Interviewer: What is the target?

Designer: A single-stranded DNA-binding protein from Betaproteobacteria. The site spans a helix near its N-terminus, neighbouring strands and the C-terminal tail. All structures and effects here come from prediction, and real binding may differ.

Interviewer: The target sequence is MSTPQEAIKLNLKPNQSVLRGRVNTIRKSEEFFYTEVTLPAPDEYSPPATVEVRSKKRIGQSGETIECLVSCGGYRGKSFVYTDKETGERFSRRPVVNSYYALED

The starting nanobody, numbered sequentially, is QVQLVESGGGLVQPGGRLRLSCAASGFSGSILLSQWYRQSPGTERELVAAILIIIGQADYGDSVKGRFTISRDNAKTTVYLEMNSLKPEDTATYYCSAYAGGKFYWGRGTQVTVSS

Predicted complex (target, then binder):
Amino acid sequence: MSTPQEAIKLNLKPNQSVLRGRVNTIRKSEEFFYTEVTLPAPDEYSPPATVEVRSKKRIGQSGETIECLVSCGGYRGKSFVYTDKETGERFSRRPVVNSYYALED
Amino acid sequence: QVQLVESGGGLVQPGGRLRLSCAASGFSGSILLSQWYRQSPGTERELVAAILIIIGQADYGDSVKGRFTISRDNAKTTVYLEMNSLKPEDTATYYCSAYAGGKFYWGRGTQVTVSS
């Protein structure tokens, strides 16, 4: 930006955020939409991030730039087994999957 | 053209009430946040109340908490400030702001005067 702007004063609660980005793809599974959003790169040395937003209502269309109020969320993923290449021991892991949930009225 | 228009200001006695309105027009996208500020001559603008428009989440300055209520209409194009138990120190020009599309927009203000 070439002109300074006043800092945004948002009354967000903990674990709430605003995402601004371009909608890539949208899928619907059961009662939810899952919208893939490309966020701007945080600086010239970093690639743009891609995130997924879950919502009850459609929050945009492909190619549209949106602003979306979200909460940070997540869940435990499906268990899987792996083998330590150094010891040969087998382990089970349930990864955490991070997600963003659209705040809707 | 983007426009915010405040209305509802006036002269009221201490202990009285007023309801301010801020009508938004000309916005191409959704308004994310709306706020009320106030300013008396010789002072800096003071945040009075804020609302996250989509979910109706509100916050207030300490000096007005419990006396003022911010809200919006169903269409989310008009924001209200209900002011109760008004005091002389609430006398100020009240400004509405809106955050949309990465920018803040401001209204011209409406005068509230609390005097006996």

What does p.Leu32Ile + p.Ile54Ala + p.Gly101Phe do to this binder?

Designer: Leu32 in CDR1 contacts target Val18, Ile54 in CDR2 grazes the tail, and Gly101 in CDR3 makes a backbone hydrogen bond to target Glu67. The variant ranks higher and is kept. Ile32 adds Glu67, while Phe101 retains the bond and covers target Arg20, Thr65, Ile66 and Glu67. That extra buried surface may help, though no mutation is isolated.

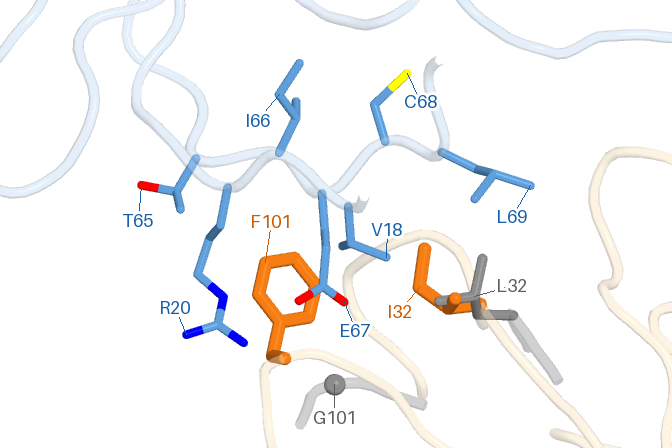
p.Gly101Phe + p.Leu32Ile near target Val18, Arg20 and Glu67, with old side chains gray, new ones orange and target residues blue. Here and below, any dashes link polar atoms that lie close in one sampled model; the discussion ignores those that don't recur across predictions.

Interviewer: How about p.Phe101Leu + p.Gly102Ala?

Designer: Phe101 covers that strand patch, and Gly102 skims target Arg20 and Glu67. The ranking hardly moves, so neither is adopted. Leu101 loses Arg20 but holds the rest, and Ala102's backbone bonds to Glu67. An aromatic ring seems dispensable.

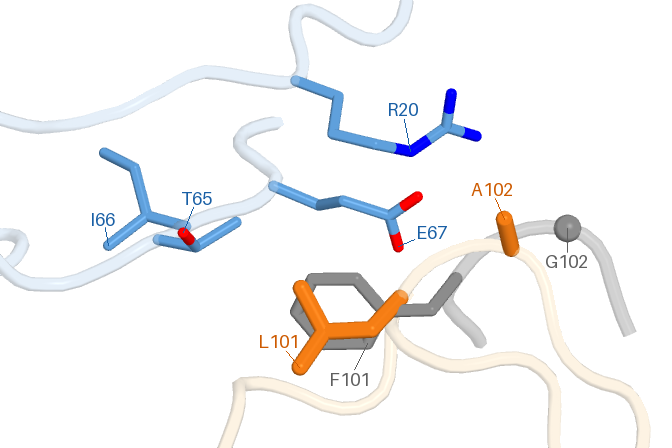
p.Phe101Leu + p.Gly102Ala beside target Arg20 and Glu67.

Interviewer: And p.Ile55Arg + p.Phe101Gln + p.Phe104Lys?

Designer: Ile55 in CDR2 rests on target Leu69, Leu103 and Glu104, Phe101 on the strands, and Phe104 in CDR3 on target Ile8. Predicted binding is far weaker, with no reliable placement. Polar replacements probably suit these largely hydrophobic contacts poorly.

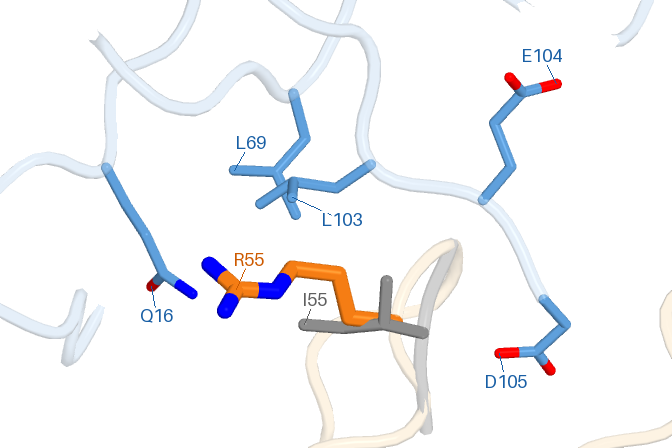
p.Ile55Arg, overlaid on the earlier pose, near target Leu69 and Leu103.

Interviewer: What follows from p.Leu52Met + p.Asp59Tyr + p.Phe101Tyr?

Designer: In CDR2, Leu52 meets target Leu12 and Leu69, and Asp59 meets target Asn11. Phe101 lies on the strands. This ranks far worse and has no dependable pose, leaving the cause open.

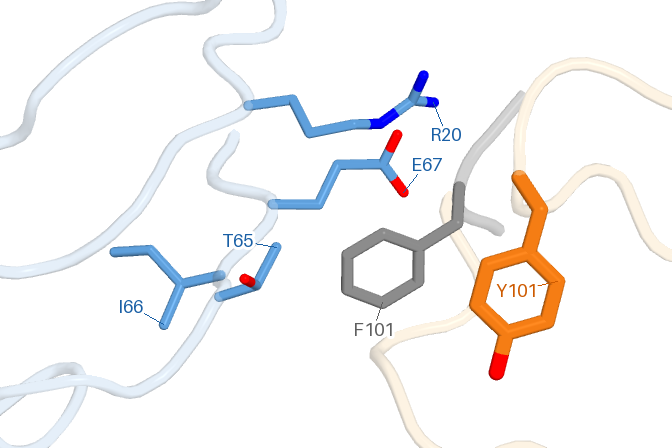
p.Phe101Tyr with target Arg20, Thr65, Ile66 and Glu67.

Interviewer: Take p.Phe101Tyr + p.Gly102Lys + p.Phe104Tyr.

Designer: Phe101 and Gly102 face the strands, and Phe104 touches target Ile8. It ranks lower. Lys102 and Tyr99 gain contact with target Arg20, but Tyr101 loses Ile66, Tyr104 only brushes Ile8, and Ile32 leaves Val18. The lost hydrophobic packing may outweigh the gains.

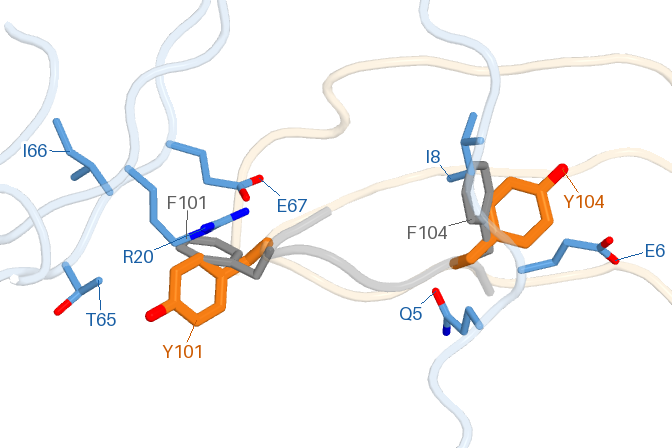
p.Phe101Tyr + p.Phe104Tyr near target Ile8, Arg20 and Glu67.

Interviewer: What about p.Tyr99Thr + p.Phe101Leu?

Designer: Tyr99 in CDR3 grazes target Leu10, and Phe101 covers its patch. Predicted binding is about the same, so the best design so far stays. Thr99 makes no lasting contact, while Leu101 again holds most of the patch, apparently enough.

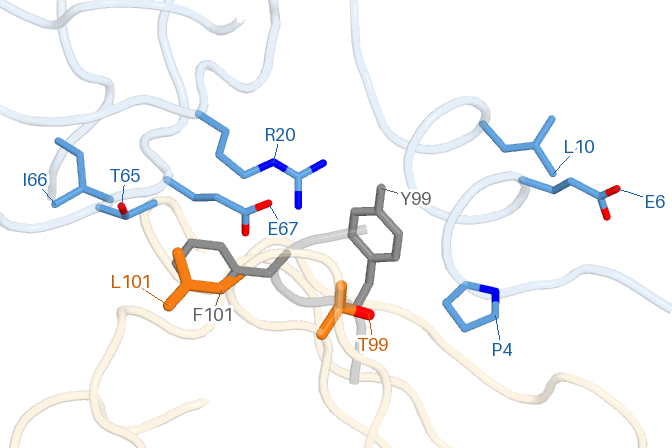
p.Tyr99Thr + p.Phe101Leu near target Leu10 and Glu67.

Interviewer: And p.Leu52Trp + p.Ile55Tyr + p.Phe101Leu?

Designer: Leu52 and Ile55 share target Leu69, with Phe101 on the strands. The variant ranks far lower and cannot be placed with confidence. Since Leu101 is tolerated in other rounds, crowding by the CDR2 aromatics is a plausible cause.

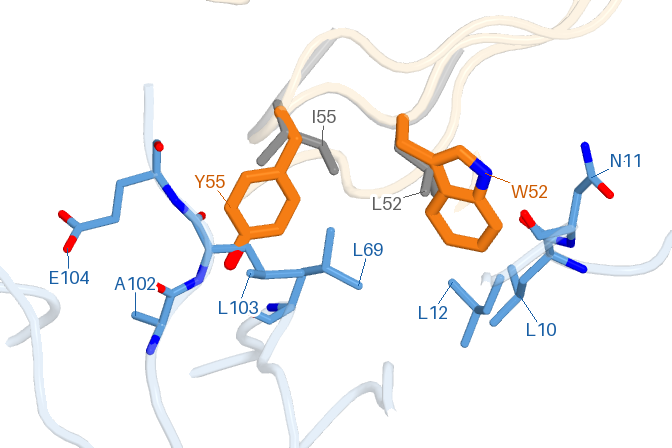
p.Leu52Trp + p.Ile55Tyr, overlaid on the earlier pose, near target Leu12, Leu69 and Leu103.

Interviewer: What does p.Tyr99Leu do alone?

Designer: Tyr99 has only that light touch on target Leu10. The ranking is essentially level, and tyrosine stays. Leu99 touches just as lightly, and Ile32 picks up target Cys68. Position 99 seems to contribute little in this pose.

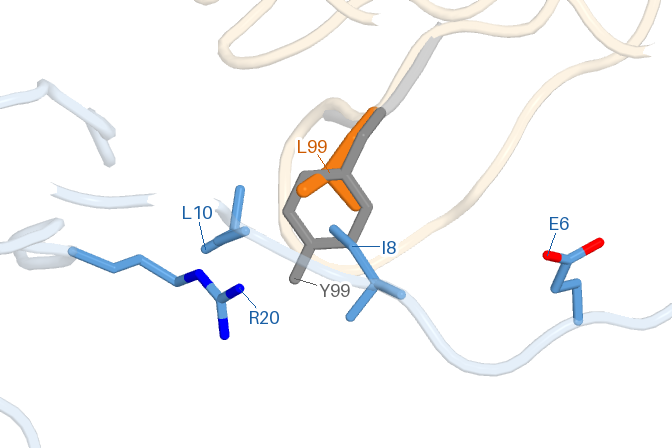
p.Tyr99Leu near target Ile8 and Leu10.

Interviewer: How does p.Gly29His + p.Ala100Gln fare?

Designer: Gly29 in CDR1 has no stable contact, and Ala100 in CDR3 skims target Glu67. Predicted binding is stronger, and both carry forward. His29 hydrogen-bonds to target Glu64, while Gln100 remains peripheral. Histidine offering a donor to that carboxylate is the likelier explanation.

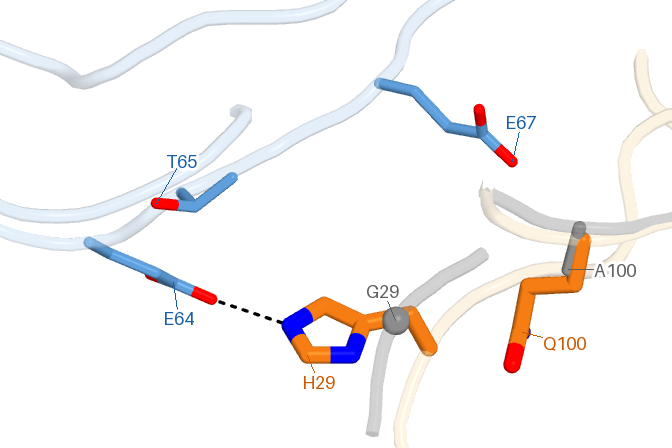
p.Gly29His + p.Ala100Gln beside target Glu64 and Glu67.

Interviewer: Consider p.Gln35Asp + p.Leu52Asn + p.Phe104Val.

Designer: Gln35 in CDR1 bonds to target Lys9's backbone. Leu52 contacts target Asn11, Leu12 and Leu69, and Phe104 contacts Ala7 and Ile8. It ranks far worse, without a credible pose. Aspartate cannot normally donate a hydrogen bond, and asparagine is a poor partner for leucines; either could matter.

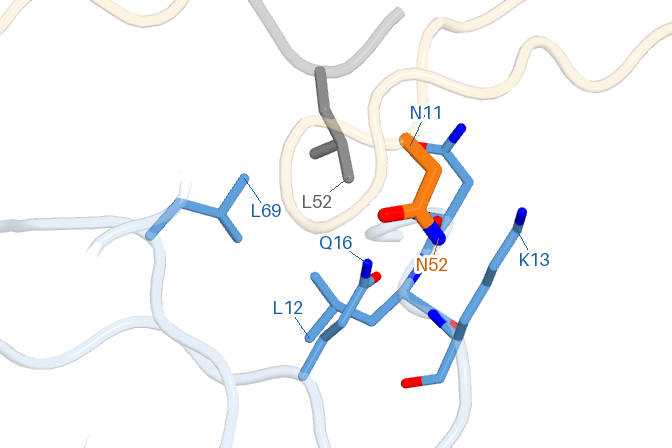
p.Leu52Asn, overlaid on the earlier pose, near target Leu12 and Leu69.

Interviewer: And p.Gln57Thr + p.Tyr99Ser + p.Gly102Ser?

Designer: Gln57 in CDR2 hydrogen-bonds to target Asn11 and Gln16 and leans on Lys13. Tyr99 now rests on target Leu10, and Gly102 skims the strands. Predicted binding is much weaker. Thr57 merely grazes Asn11, Ser99 disengages, and Ser102 stays marginal. Binder Gln35, Leu52 and Ala54 lose contacts too. The shorter side chains probably cannot reach their partners.

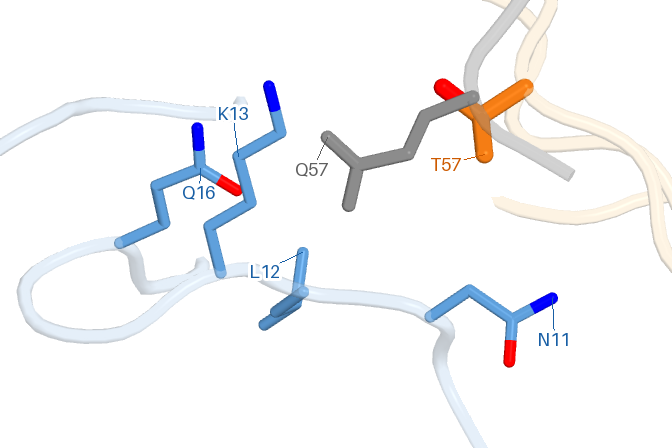
p.Gln57Thr with target Asn11, Lys13 and Gln16.

Interviewer: What about p.Gln57Asn by itself?

Designer: Gln57 holds that same polar network. The variant ranks worse. Asn57 hardly reaches target Asn11, and although Leu52 gains target Leu10, Gln35 loses Lys9 and Ile55 loses Leu69. The same amide, one carbon shorter, seems too short in this pose.

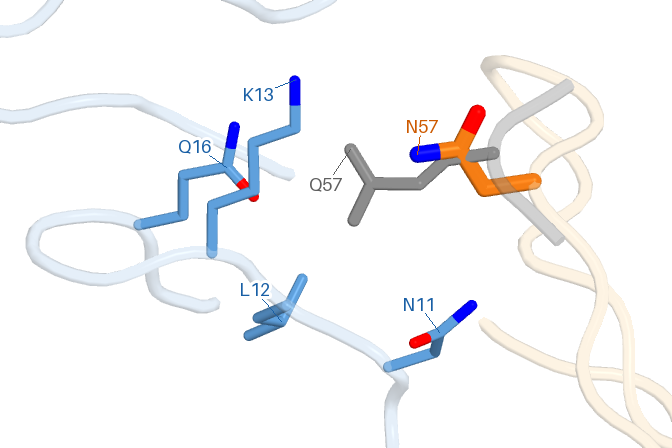
p.Gln57Asn with target Asn11, Lys13 and Gln16.

Interviewer: How about p.Leu33Asp + p.Ile55Tyr + p.Phe101Tyr?

Designer: Leu33 in CDR1 sits against target Leu10, Ile55 against Leu69 and the tail, and Phe101 against the strands. This ranks far lower, with no convincing placement. Burying a charge at 33 could be costly, but both tyrosines also appear in earlier poorly ranked combinations.

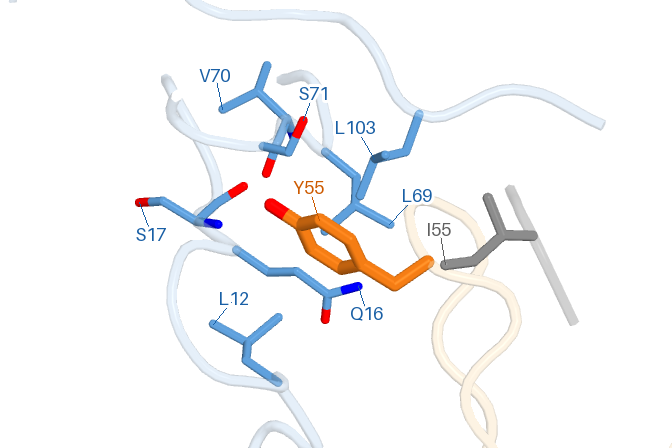
p.Ile55Tyr, overlaid on the earlier pose, near target Leu69 and Leu103.

Interviewer: What happens with p.Phe104Thr?

Designer: Phe104 lies against Ala7 and Ile8 on the target helix. The change ranks better and joins the best design so far. Thr104 only brushes target Gln5 and Ile8, and Gln35 loses its bond to Lys9, but Tyr99 now contacts Ile8. Removing the ring may let the helix settle against other binder residues.

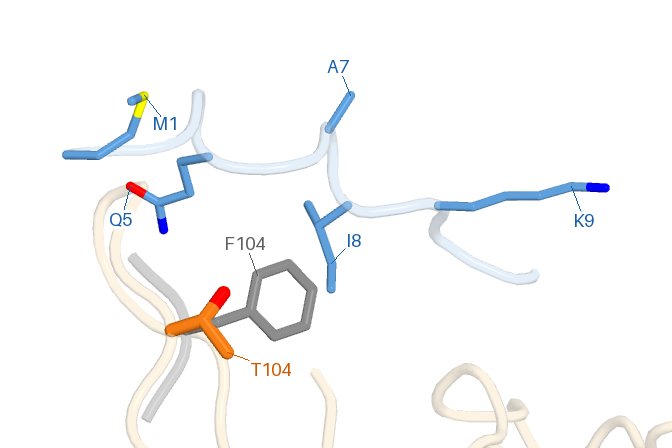
p.Phe104Thr near target Gln5, Ala7 and Ile8.

Interviewer: And p.Ser30Pro + p.Ser34Ala + p.Gln57Asn?

Designer: Neither CDR1 serine has a steady target contact, while Gln57 bonds to target Asn11 and Gln16. The variant ranks higher, and all are kept. The pose shifts: Asn57 bonds to target Asn11's backbone, Ile32 gains Ile8, and His29 trades Glu64 for Ile66 and Glu67's backbone. Leu33 leaves target Leu10, and Asp59 leaves Asn11. Pro30 and Ala34 still make no steady contact, but may reshape CDR1 so that asparagine, unfavorable alone earlier, now fits.

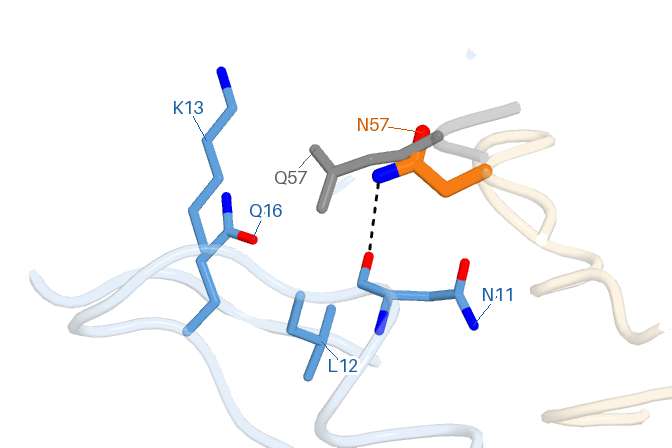
p.Gln57Asn beside target Asn11, Lys13 and Gln16.

Interviewer: What does p.His29Gly do?

Designer: His29 rests on target Ile66 and bonds to Glu67's backbone. Predicted binding is weaker. Gly29 replaces neither contact, and framework Tyr37 loses its bond to target Ser2. This isolated reversal suggests histidine helps anchor the shifted pose.

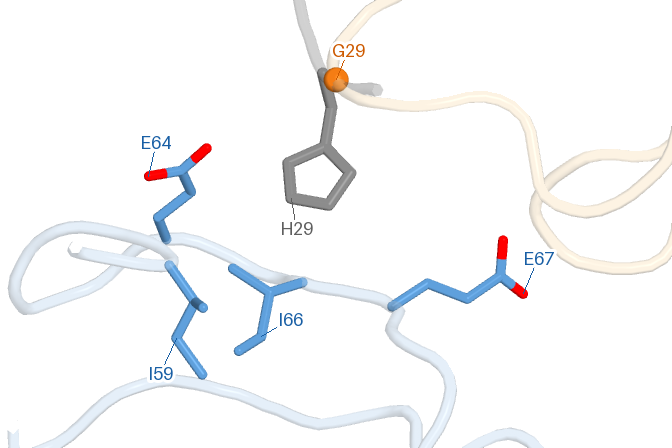
p.His29Gly near target Ile66 and Glu67.

Interviewer: Take p.Leu52Val + p.Ala58Val + p.Phe101Ile.

Designer: Leu52 now nestles among target Ile8, Asn11, Leu12 and Leu69. Ala58 in CDR2 grazes Asn11, and Phe101 covers Thr65 through Glu67. It ranks far worse, and the pose is uncertain. Valine may underfill the space at 52, though branching near the backbone could hinder any of these positions.

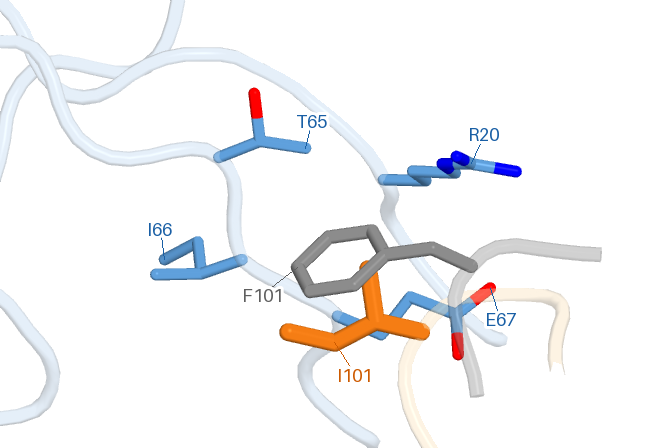
p.Phe101Ile with target Thr65, Ile66 and Glu67.

Interviewer: What about p.Gln35Asn?

Designer: Gln35 now only skims target Ser2, Pro4 and Ala7. The variant ranks far lower. Asn35 has no lasting contact, His29 loses its bond to target Glu67, and Ile55 leaves Glu104. Gln35's light contacts don't explain so large a drop; it may support the binder's loops.

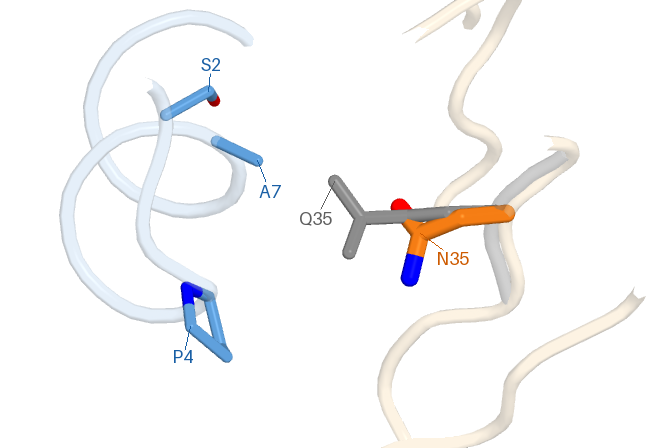
p.Gln35Asn near target Ser2, Pro4 and Ala7.

Interviewer: And p.Ala50Arg + p.Tyr99Arg + p.Phe101Val?

Designer: Ala50 in CDR2 grazes target Ala7. Tyr99 now covers target Pro4 and Ile8 and bonds to Gln5, and Phe101 holds the strand. Predicted binding is far weaker, with no trustworthy pose. Long, charged arginines may clash with the helix's hydrophobic face, though valine could share the blame.

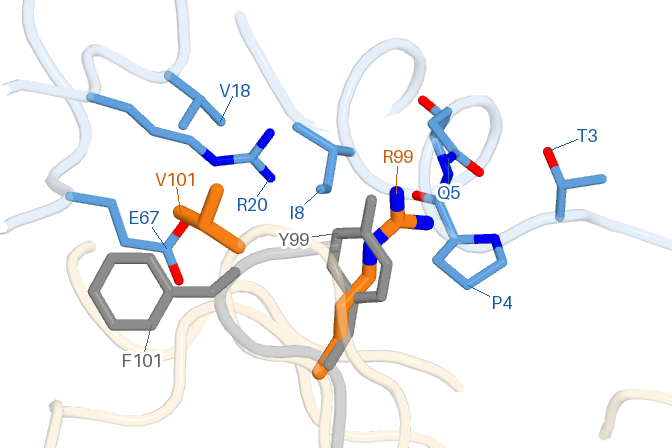
p.Tyr99Arg + p.Phe101Val, overlaid on the earlier pose, near target Pro4, Ile8 and Glu67.

Interviewer: Which design is best overall?

Designer: The one from the p.Ser30Pro + p.Ser34Ala + p.Gln57Asn round. It ranks far higher than the start, with a confidently predicted interface.

Its sequence is QVQLVESGGGLVQPGGRLRLSCAASGFSHPIILAQWYRQSPGTERELVAAILIAIGNADYGDSVKGRFTISRDNAKTTVYLEMNSLKPEDTATYYCSAYQFGKTYWGRGTQVTVSS

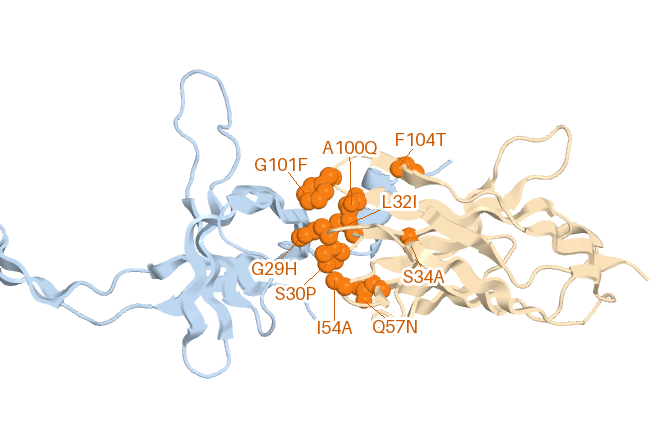
The final complex, target pale blue and binder pale orange, with side chains that differ from the start as orange spheres.

Interviewer: So what does this target want from a binder?

Designer: The predictions favor aliphatic side chains at binder 32, 33, 52 and 55, covering target Ile8, Leu12, Val18, Leu69 and Leu103. Binder 101 suits phenylalanine, with leucine tolerated earlier, and its backbone bonds to target Glu67. His29 grips the same strand, Tyr99 and Tyr37 hold the target's N-terminal region, and Ala54's backbone and framework Arg72 engage target Asp105.

They also favor glutamine at 35, threonine over phenylalanine at 104, and an amide at 57 whose length suits the pose. Avoid shortening Gln35 or removing His29. Charges at the hydrophobic contacts and aromatics at 52 or 55 also look unfavorable, although that evidence comes only from combined mutations.